# Substitutions in a minibinder against a DUF1616 domain-containing protein

Target, a DUF1616 domain-containing protein from Candidatus Nomurabacteria: MMVNIMLKVNFFHICENAILESGTNNVSLINIFENINANNFPAIHPVLRIVVGLENKNPGIYDVELVFLDEKAEILKIPAKVTIGTNGKGNWVHKIISYPIPRELTHQIKLNYEGKTIYTGYLTINNK

Starting minibinder, 64 residues: IKVLPYSELDEFLKELEKELRKKGLKPSLVEVPEDDGDKAIFVFVFDEENNVIDAYVFVKRRRR

Here is the predicted structure of the unmutated complex.
């Protein structure tokens, strides 16, 4: 019998900055946002971080994938490794400098595990 | 801002690859269609943990 180990997403945020505290794995979130304004496309947003709280009863390293899309195209696909500790928690900060914005369409940010999307975040793009 | 003409891509990549080789890094390219038949070529620089530590975009205009 194959055990299907599910990852639970406790939180998912897009922010300007984030700090993982050494030793405790507590995370501070700085300037959470849900939209970006741009007046010409394609555009580059200077920096953002994706911050995810993950939970599983089994400690270990989990291979995950972030997929960034708008309605018309896949923009960026990022594999990552996230450590879940003995307390069953793993907080993860992923930095993206010069975030790409091809056009004025909402971005979906999909978190995938074992070929399944376990969370979808949204980032609205406004022309202004 | 890092939006550049497509004609500059080859020389830019040559210089970027030279600099990244000193650090053991490589660029990655993704082509994304734009409206009006244009194309955006995104050049990403990843670190060892796959954070994006820099990115540039080159626009290939459809012929008029």
């Amino acid at each position: 019998m194959m055990v299907n180990i599910m990852l639970k997403v406790n939180f998912f945020h897009i922010c300007e900055n984030a700090i993982l505290e050494s030793g405790t794995n507590n995370v501070s979130l700085i300037n959470i946002f849900e939209n970006i304004n741009a007046n010409n496309f394609p555009a580059i947003h200077p920096v953002l971080r994706i911050v995810v709280g993950l939970e599983n009863k089994n400690p270990g390293i989990y291979d995950v994938e972030l997929v960034f899309l708008d309605e018309k195209a896949e923009i960026l696909k990022i594999p990552a490794k996230v450590t879940i500790g003995t307390n069953g928690k793993g907080n993860w900060v992923h930095k993206i400098i010069s975030y790409p914005i091809p056009r004025e369409l909402t971005h979906q940010i999909k978190l995938n595990y074992e070929g399944k999307t376990i969370y979808t975040g949204y980032l609205t793009i406004n022309n202004k | 801002i890092k939006v550049l003409p497509y004609s500059e891509l080859d020389e830019f990549l040559k210089e970027l690859e030279k600099e990244l080789r000193k650090k053991g890094l490589k660029p990655s390219l993704v082509e994304v269609p734009e409206d009006d038949g244009d194309k955006a070529i995104f050049v990403f620089v990843f670190d060892e943990e796959n954070n994006v530590i820099d990115a540039y975009v080159f626009v290939k205009r459809r012929r008029r």

The site lay mostly on target strands, with hydrophobic residues such as Ile44, Leu76, Ile96 and Pro100, and on loops carrying Pro42, Lys72, Pro102 and Arg103. The binder's fourth strand formed backbone hydrogen bonds with target Lys95 and Ile97, while its third presented phenylalanines to the hydrophobic surface.

All structures and effects on binding were computed rather than measured, with each outcome reflecting a structure prediction model's assessment of the interface. Each trial was compared with its parent, the best design up to that point.

## Trial 1

Changing aspartate 35 to glycine, phenylalanine 44 to serine and valine 57 to tyrosine gave a poorer predicted binder. In the parent, Asp35 formed a salt bridge with target Lys72, Phe44 covered target Leu76 and Pro100, and Val57 met target Pro42 and Ile44. The variant could not be placed reliably. Lost charge and hydrophobic cover may have mattered, but the effects were inseparable.

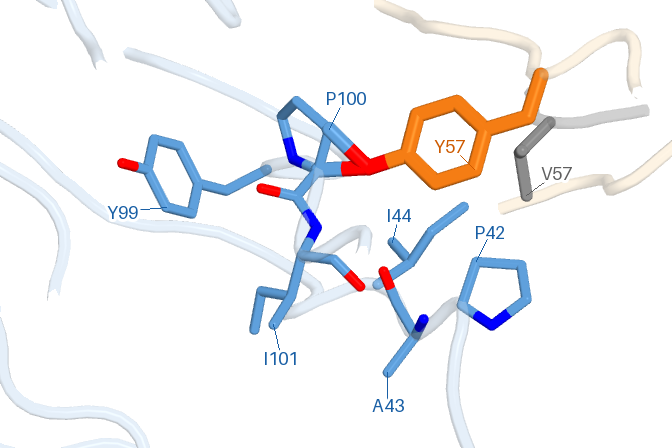
Valine 57 to tyrosine (old side chain gray, new orange) near target Pro42, Ile44 and Pro100 (blue). Dashes in these pictures mark polar contacts in a single prediction; the discussion ignores those that don't recur across predictions.

## Trial 2

Valine 32 to tyrosine, glutamate 34 to leucine and alanine 55 to isoleucine together ranked lower. On the binder's second strand, Val32 and Glu34 had rested against target Pro102, while Ala55 on the fourth had met target Ser98. Isoleucine may have been too bulky there, but the variant's uncertain pose left the cause unresolved.

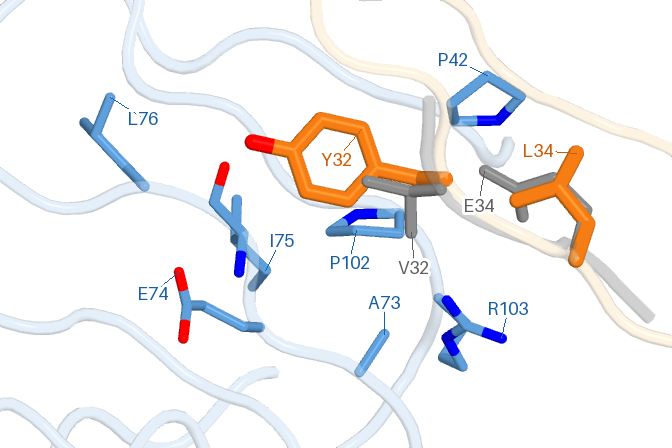
Valine 32 to tyrosine and glutamate 34 to leucine, overlaid on the parent's pose, near target Pro42 and Pro102.

## Trial 3

Substituting glutamate 49 to arginine made a far poorer predicted binder. This binder loop residue had only grazed target His94, and no dependable pose emerged after the charge reversal. The contacts did not explain so large a loss.

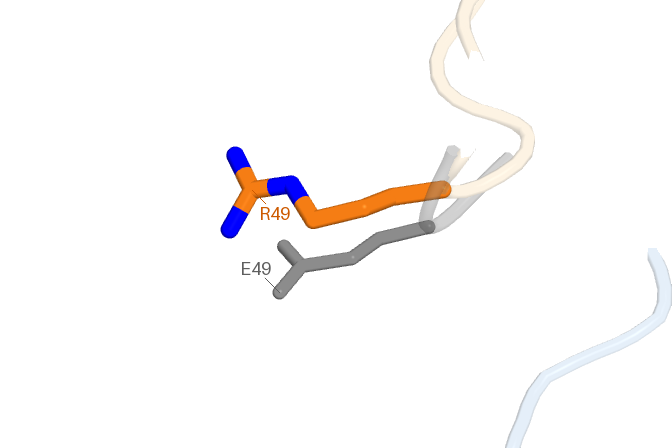
Glutamate 49 to arginine, with no target residue close enough to draw.

## Trial 4

Valine 59 to leucine was superior by the score and was carried forward. The fourth-strand valine had rested against target Pro42, which leucine only brushed, while binder Ile1 gained contact with target Ile44. The benefit may therefore have come from an adjustment elsewhere in the interface.

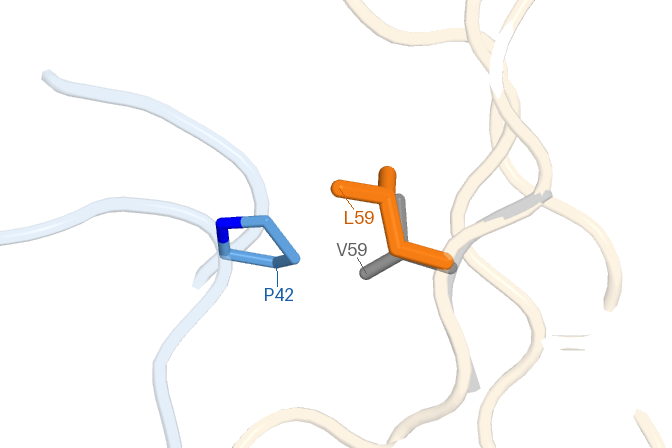
Valine 59 to leucine beside target Pro42.

## Trial 5

With valine 3 changed to leucine, the design ranked lower. This first-strand position lost most of its contact with target Pro42, and binder Ile1 left target Ile44, although binder Lys2 gained a hydrogen bond to target Ser98. The compact, β-branched valine, a good strand former, may have fitted better.

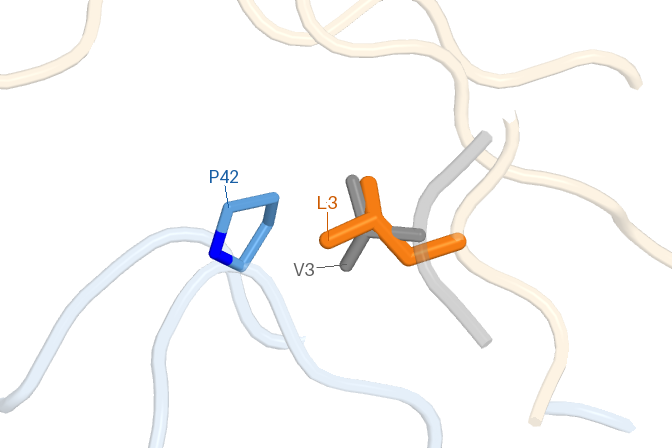
Valine 3 to leucine beside target Pro42.

## Trial 6

Combining phenylalanine 42 to tyrosine, phenylalanine 44 to isoleucine and asparagine 50 to glycine was far inferior by the score. The parent's rings had covered target Ile44, Leu76, Pro100 and Pro102, and its Asn50 had hydrogen-bonded to the backbone of target Pro79. No reliable pose resulted. A buried hydroxyl, a missing ring or the lost amide could each have contributed.

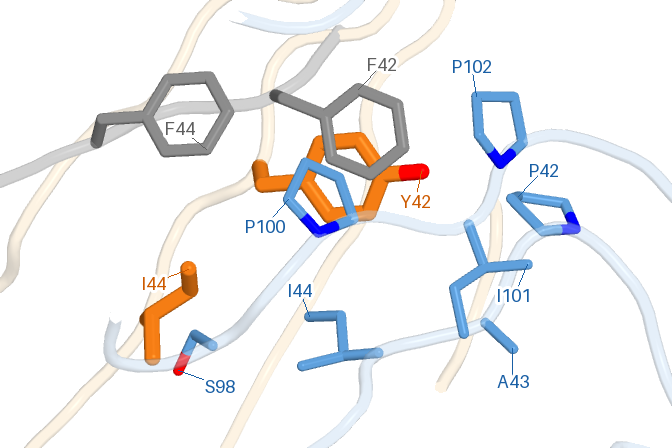
Phenylalanine 42 to tyrosine and phenylalanine 44 to isoleucine near target Ile44, Pro100 and Pro102.

## Trial 7

Phenylalanine 46 to tyrosine ranked far lower. The third-strand ring had lain against target Leu76 and Ile78, and the variant's position was uncertain. Only a hydroxyl was added, suggesting that this hydrophobic patch offered it no hydrogen-bonding partner, or too little room.

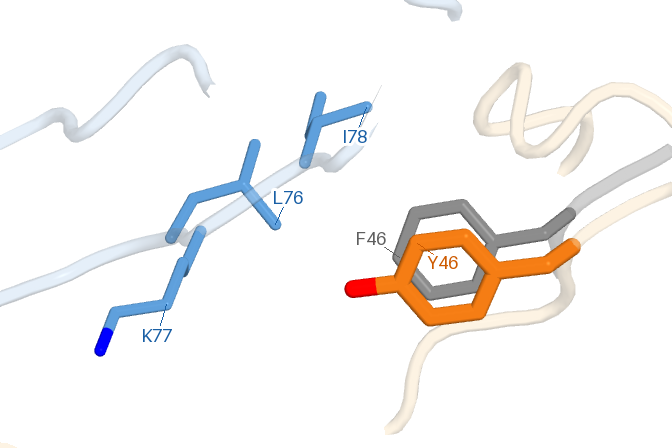
Phenylalanine 46 to tyrosine near target Leu76 and Ile78.

## Trial 8

Changing isoleucine 1 to methionine, valine 32 to isoleucine and phenylalanine 42 to tyrosine produced a much poorer predicted binder. Binder Ile1 had contacted target Ile44, binder Val32 had met target Pro102, and binder Phe42 had reached both. The variant lacked a trustworthy pose. Tyr42, shared with trial 6, was a plausible cause but was not isolated.

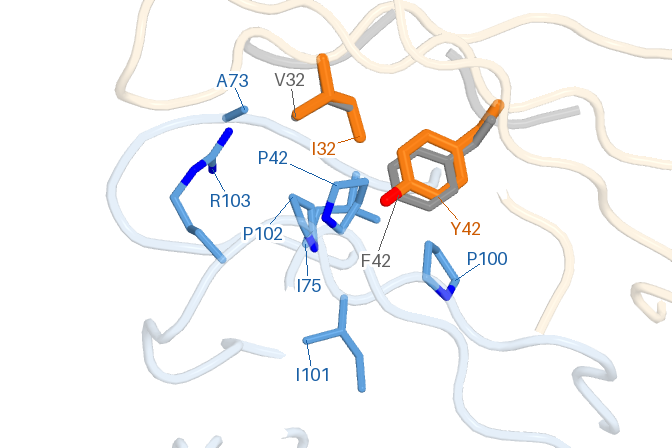
Phenylalanine 42 to tyrosine and valine 32 to isoleucine near target Pro100 and Pro102.

## Trial 9

Aspartate 35 to glutamate was inferior by the score. The second-strand aspartate had paired with target Lys72, whereas glutamate held no consistent contact. Since the charge was unchanged, the longer, more flexible side chain probably positioned it less well.

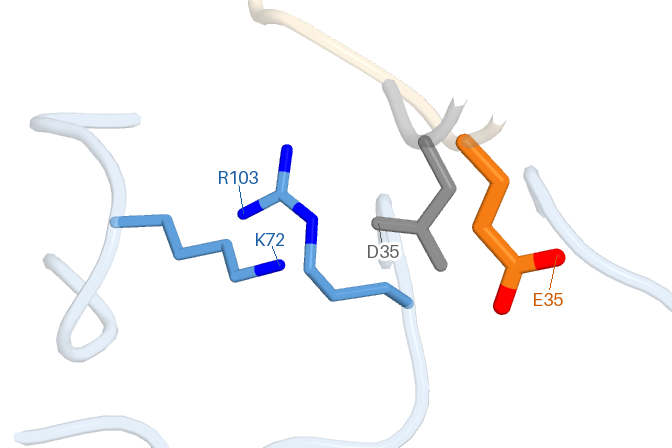
Aspartate 35 to glutamate near target Lys72 and Arg103.

## Trial 10

Glutamate 34 to isoleucine gave a better predicted binder, which became the parent. Glutamate had touched target Pro42 and Pro102, and isoleucine kept only Pro102. Binder Pro33 also lost target Ala73, and binder Asp35 its salt bridge to target Lys72. A nonpolar, strand-favoring residue beside proline may have outweighed these losses, though the contacts alone did not explain the gain.

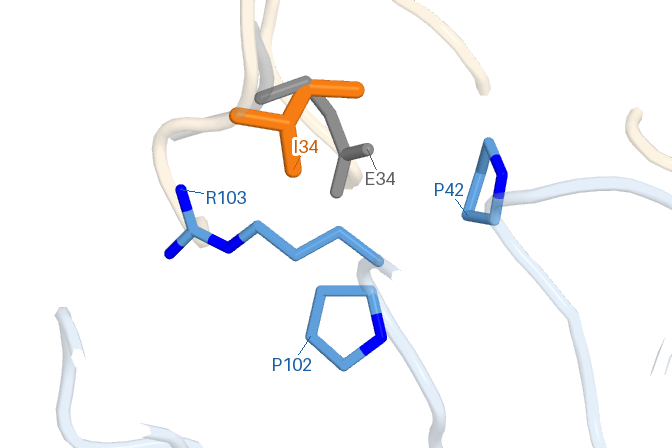
Glutamate 34 to isoleucine near target Pro42 and Pro102.

## Trial 11

The combination of valine 32 to tyrosine, isoleucine 34 to leucine and phenylalanine 44 to tyrosine ranked higher, and all three substitutions were retained. Where Val32 had met only target Pro102, Tyr32 also reached target Ala73 and Ile75 and hydrogen-bonded to target Asp70 and Arg103. Binder Tyr44 still covered target Leu76 and Pro100 and added a hydrogen bond to the backbone of target Ile75.

Binder Leu34 only skimmed target Pro102 and Arg103, and binder Asp35 formed a salt bridge with that arginine, while some contacts with target Pro42 and Ile44 disappeared. Both tyrosines plausibly helped by burying a ring and satisfying a hydroxyl, although no substitution could be credited alone. Tyr32 and Leu34 had also appeared in trial 2, suggesting that Ile55 or the different background caused that loss.

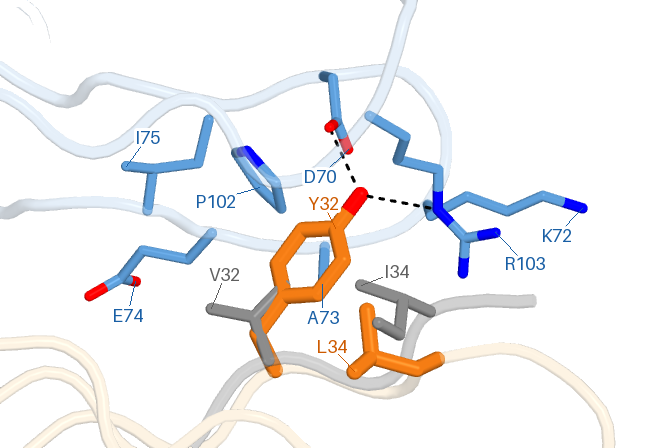
Valine 32 to tyrosine and isoleucine 34 to leucine near target Asp70, Pro102 and Arg103.

## Trial 12

Tyrosine 44 to arginine was far inferior by the score. The third-strand tyrosine had covered target Leu76 and Pro100 and bonded to the backbone of target Ile75. The variant could not be placed with confidence, but a flexible, charged side chain probably suited this nonpolar surface poorly.

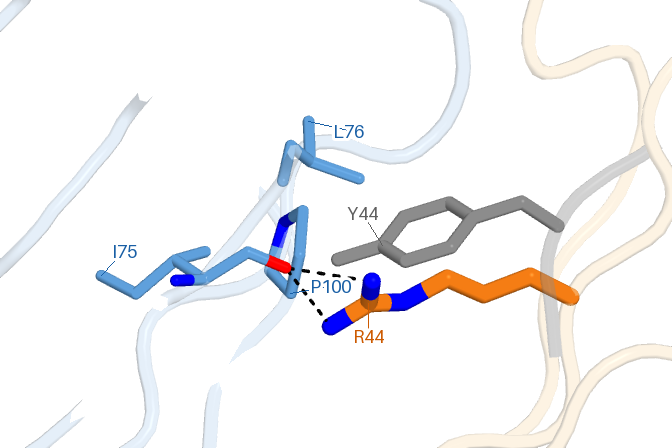
Tyrosine 44 to arginine near target Ile75, Leu76 and Pro100.

## Trial 13

Together, tyrosine 44 to isoleucine, valine 52 to glutamine and alanine 55 to valine ranked far lower. They removed the binder's hydrogen-bonding ring, put a polar residue where valine had met target Leu76 and Ile96, and added bulk beside target Ser98. Any of these could have hurt, and the pose was too uncertain to interpret.

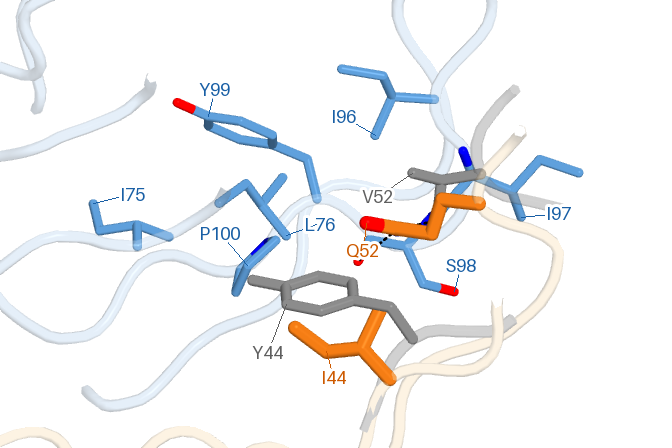
Valine 52 to glutamine and tyrosine 44 to isoleucine near target Leu76, Ile96 and Pro100.

## Trial 14

The variant carrying aspartate 54 to arginine was a poorer predicted binder. The fourth-strand aspartate had lightly touched target Ile97 and Ser98, and arginine grazed only Ile97. Binder Lys2 lost its hydrogen bond to target Ser98, while binder Ile1 and Val3 gained nonpolar contacts. These mixed changes gave no clear explanation.

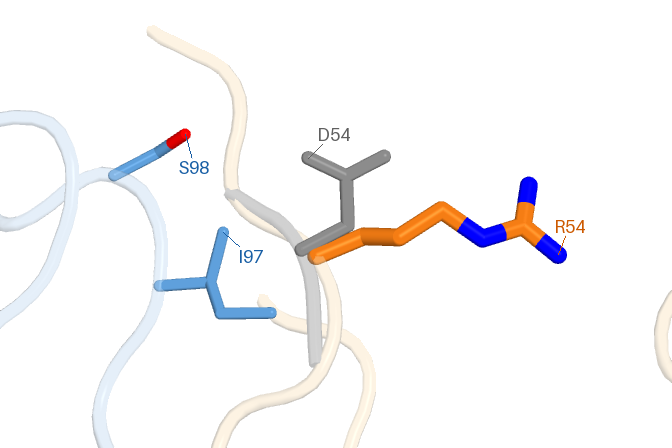
Aspartate 54 to arginine near target Ile97 and Ser98.

## Trial 15

Changing tyrosine 32 to threonine left the design far inferior by the score. Threonine reached only target Pro102, losing the hydrogen bonds to target Asp70 and Arg103 and the packing against target Ala73 and Ile75. Binder Asp35 switched from target Arg103 to Lys72. This single substitution supported a major role for tyrosine, as threonine's hydroxyl apparently could not reach the same partners.

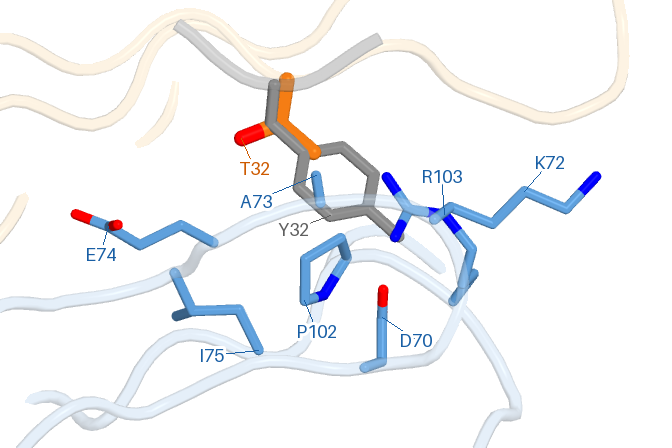
Tyrosine 32 to threonine near target Asp70, Pro102 and Arg103.

## Trial 16

Asparagine 50 to tyrosine yielded a far poorer predicted binder. This fourth-strand position kept its backbone hydrogen bond to target His94, but exchanged its side-chain bond to the backbone of target Pro79 for packing against that proline. Binder Lys2 and Val57 also lost interactions with target Ser98 and Pro100, respectively. A large ring apparently could not replace the small, well-placed amide.

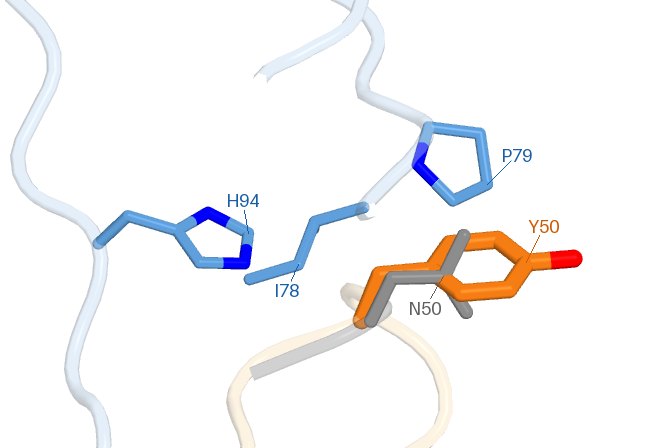
Asparagine 50 to tyrosine near target Pro79 and His94.

## Final design

The best design overall came from trial 11: IKVLPYSELDEFLKELEKELRKKGLKPSLVEYPLDDGDKAIFVYVFDEENNVIDAYVFLKRRRR

It carried valine 32 to tyrosine, glutamate 34 to leucine, phenylalanine 44 to tyrosine and valine 59 to leucine. It ranked far higher than the starting design, and its interface was confidently predicted.

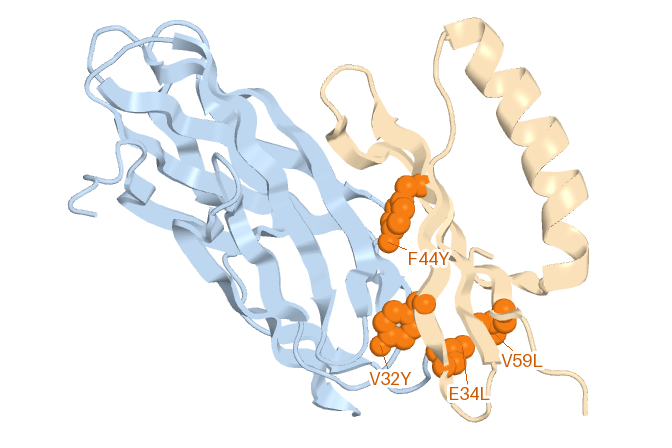
The final complex, with the target pale blue, the binder pale orange and side chains differing from the start as orange spheres.

## What the predictions favored

The predictions favored aromatic binder residues matched to their surroundings: tyrosine at 32 and 44, where hydroxyls found target partners, and phenylalanine at 46 and probably 42, against nonpolar surface. Along the binder's fourth strand, residues 50 to 52 supplied backbone hydrogen bonds, with Asn50 adding a polar side-chain contact and Val52 a hydrophobic one. In the backgrounds tested, the preferred binder residues also included leucine at 59, valine at 3, a nonpolar side chain at 34 and aspartate at 35.

The predictions disfavored arginine at binder positions 44, 49 and 54, tyrosine at 46 and 50, and shortening Tyr32 to threonine. Evidence against a polar residue at 52 or extra bulk at 55 came only from combined substitutions.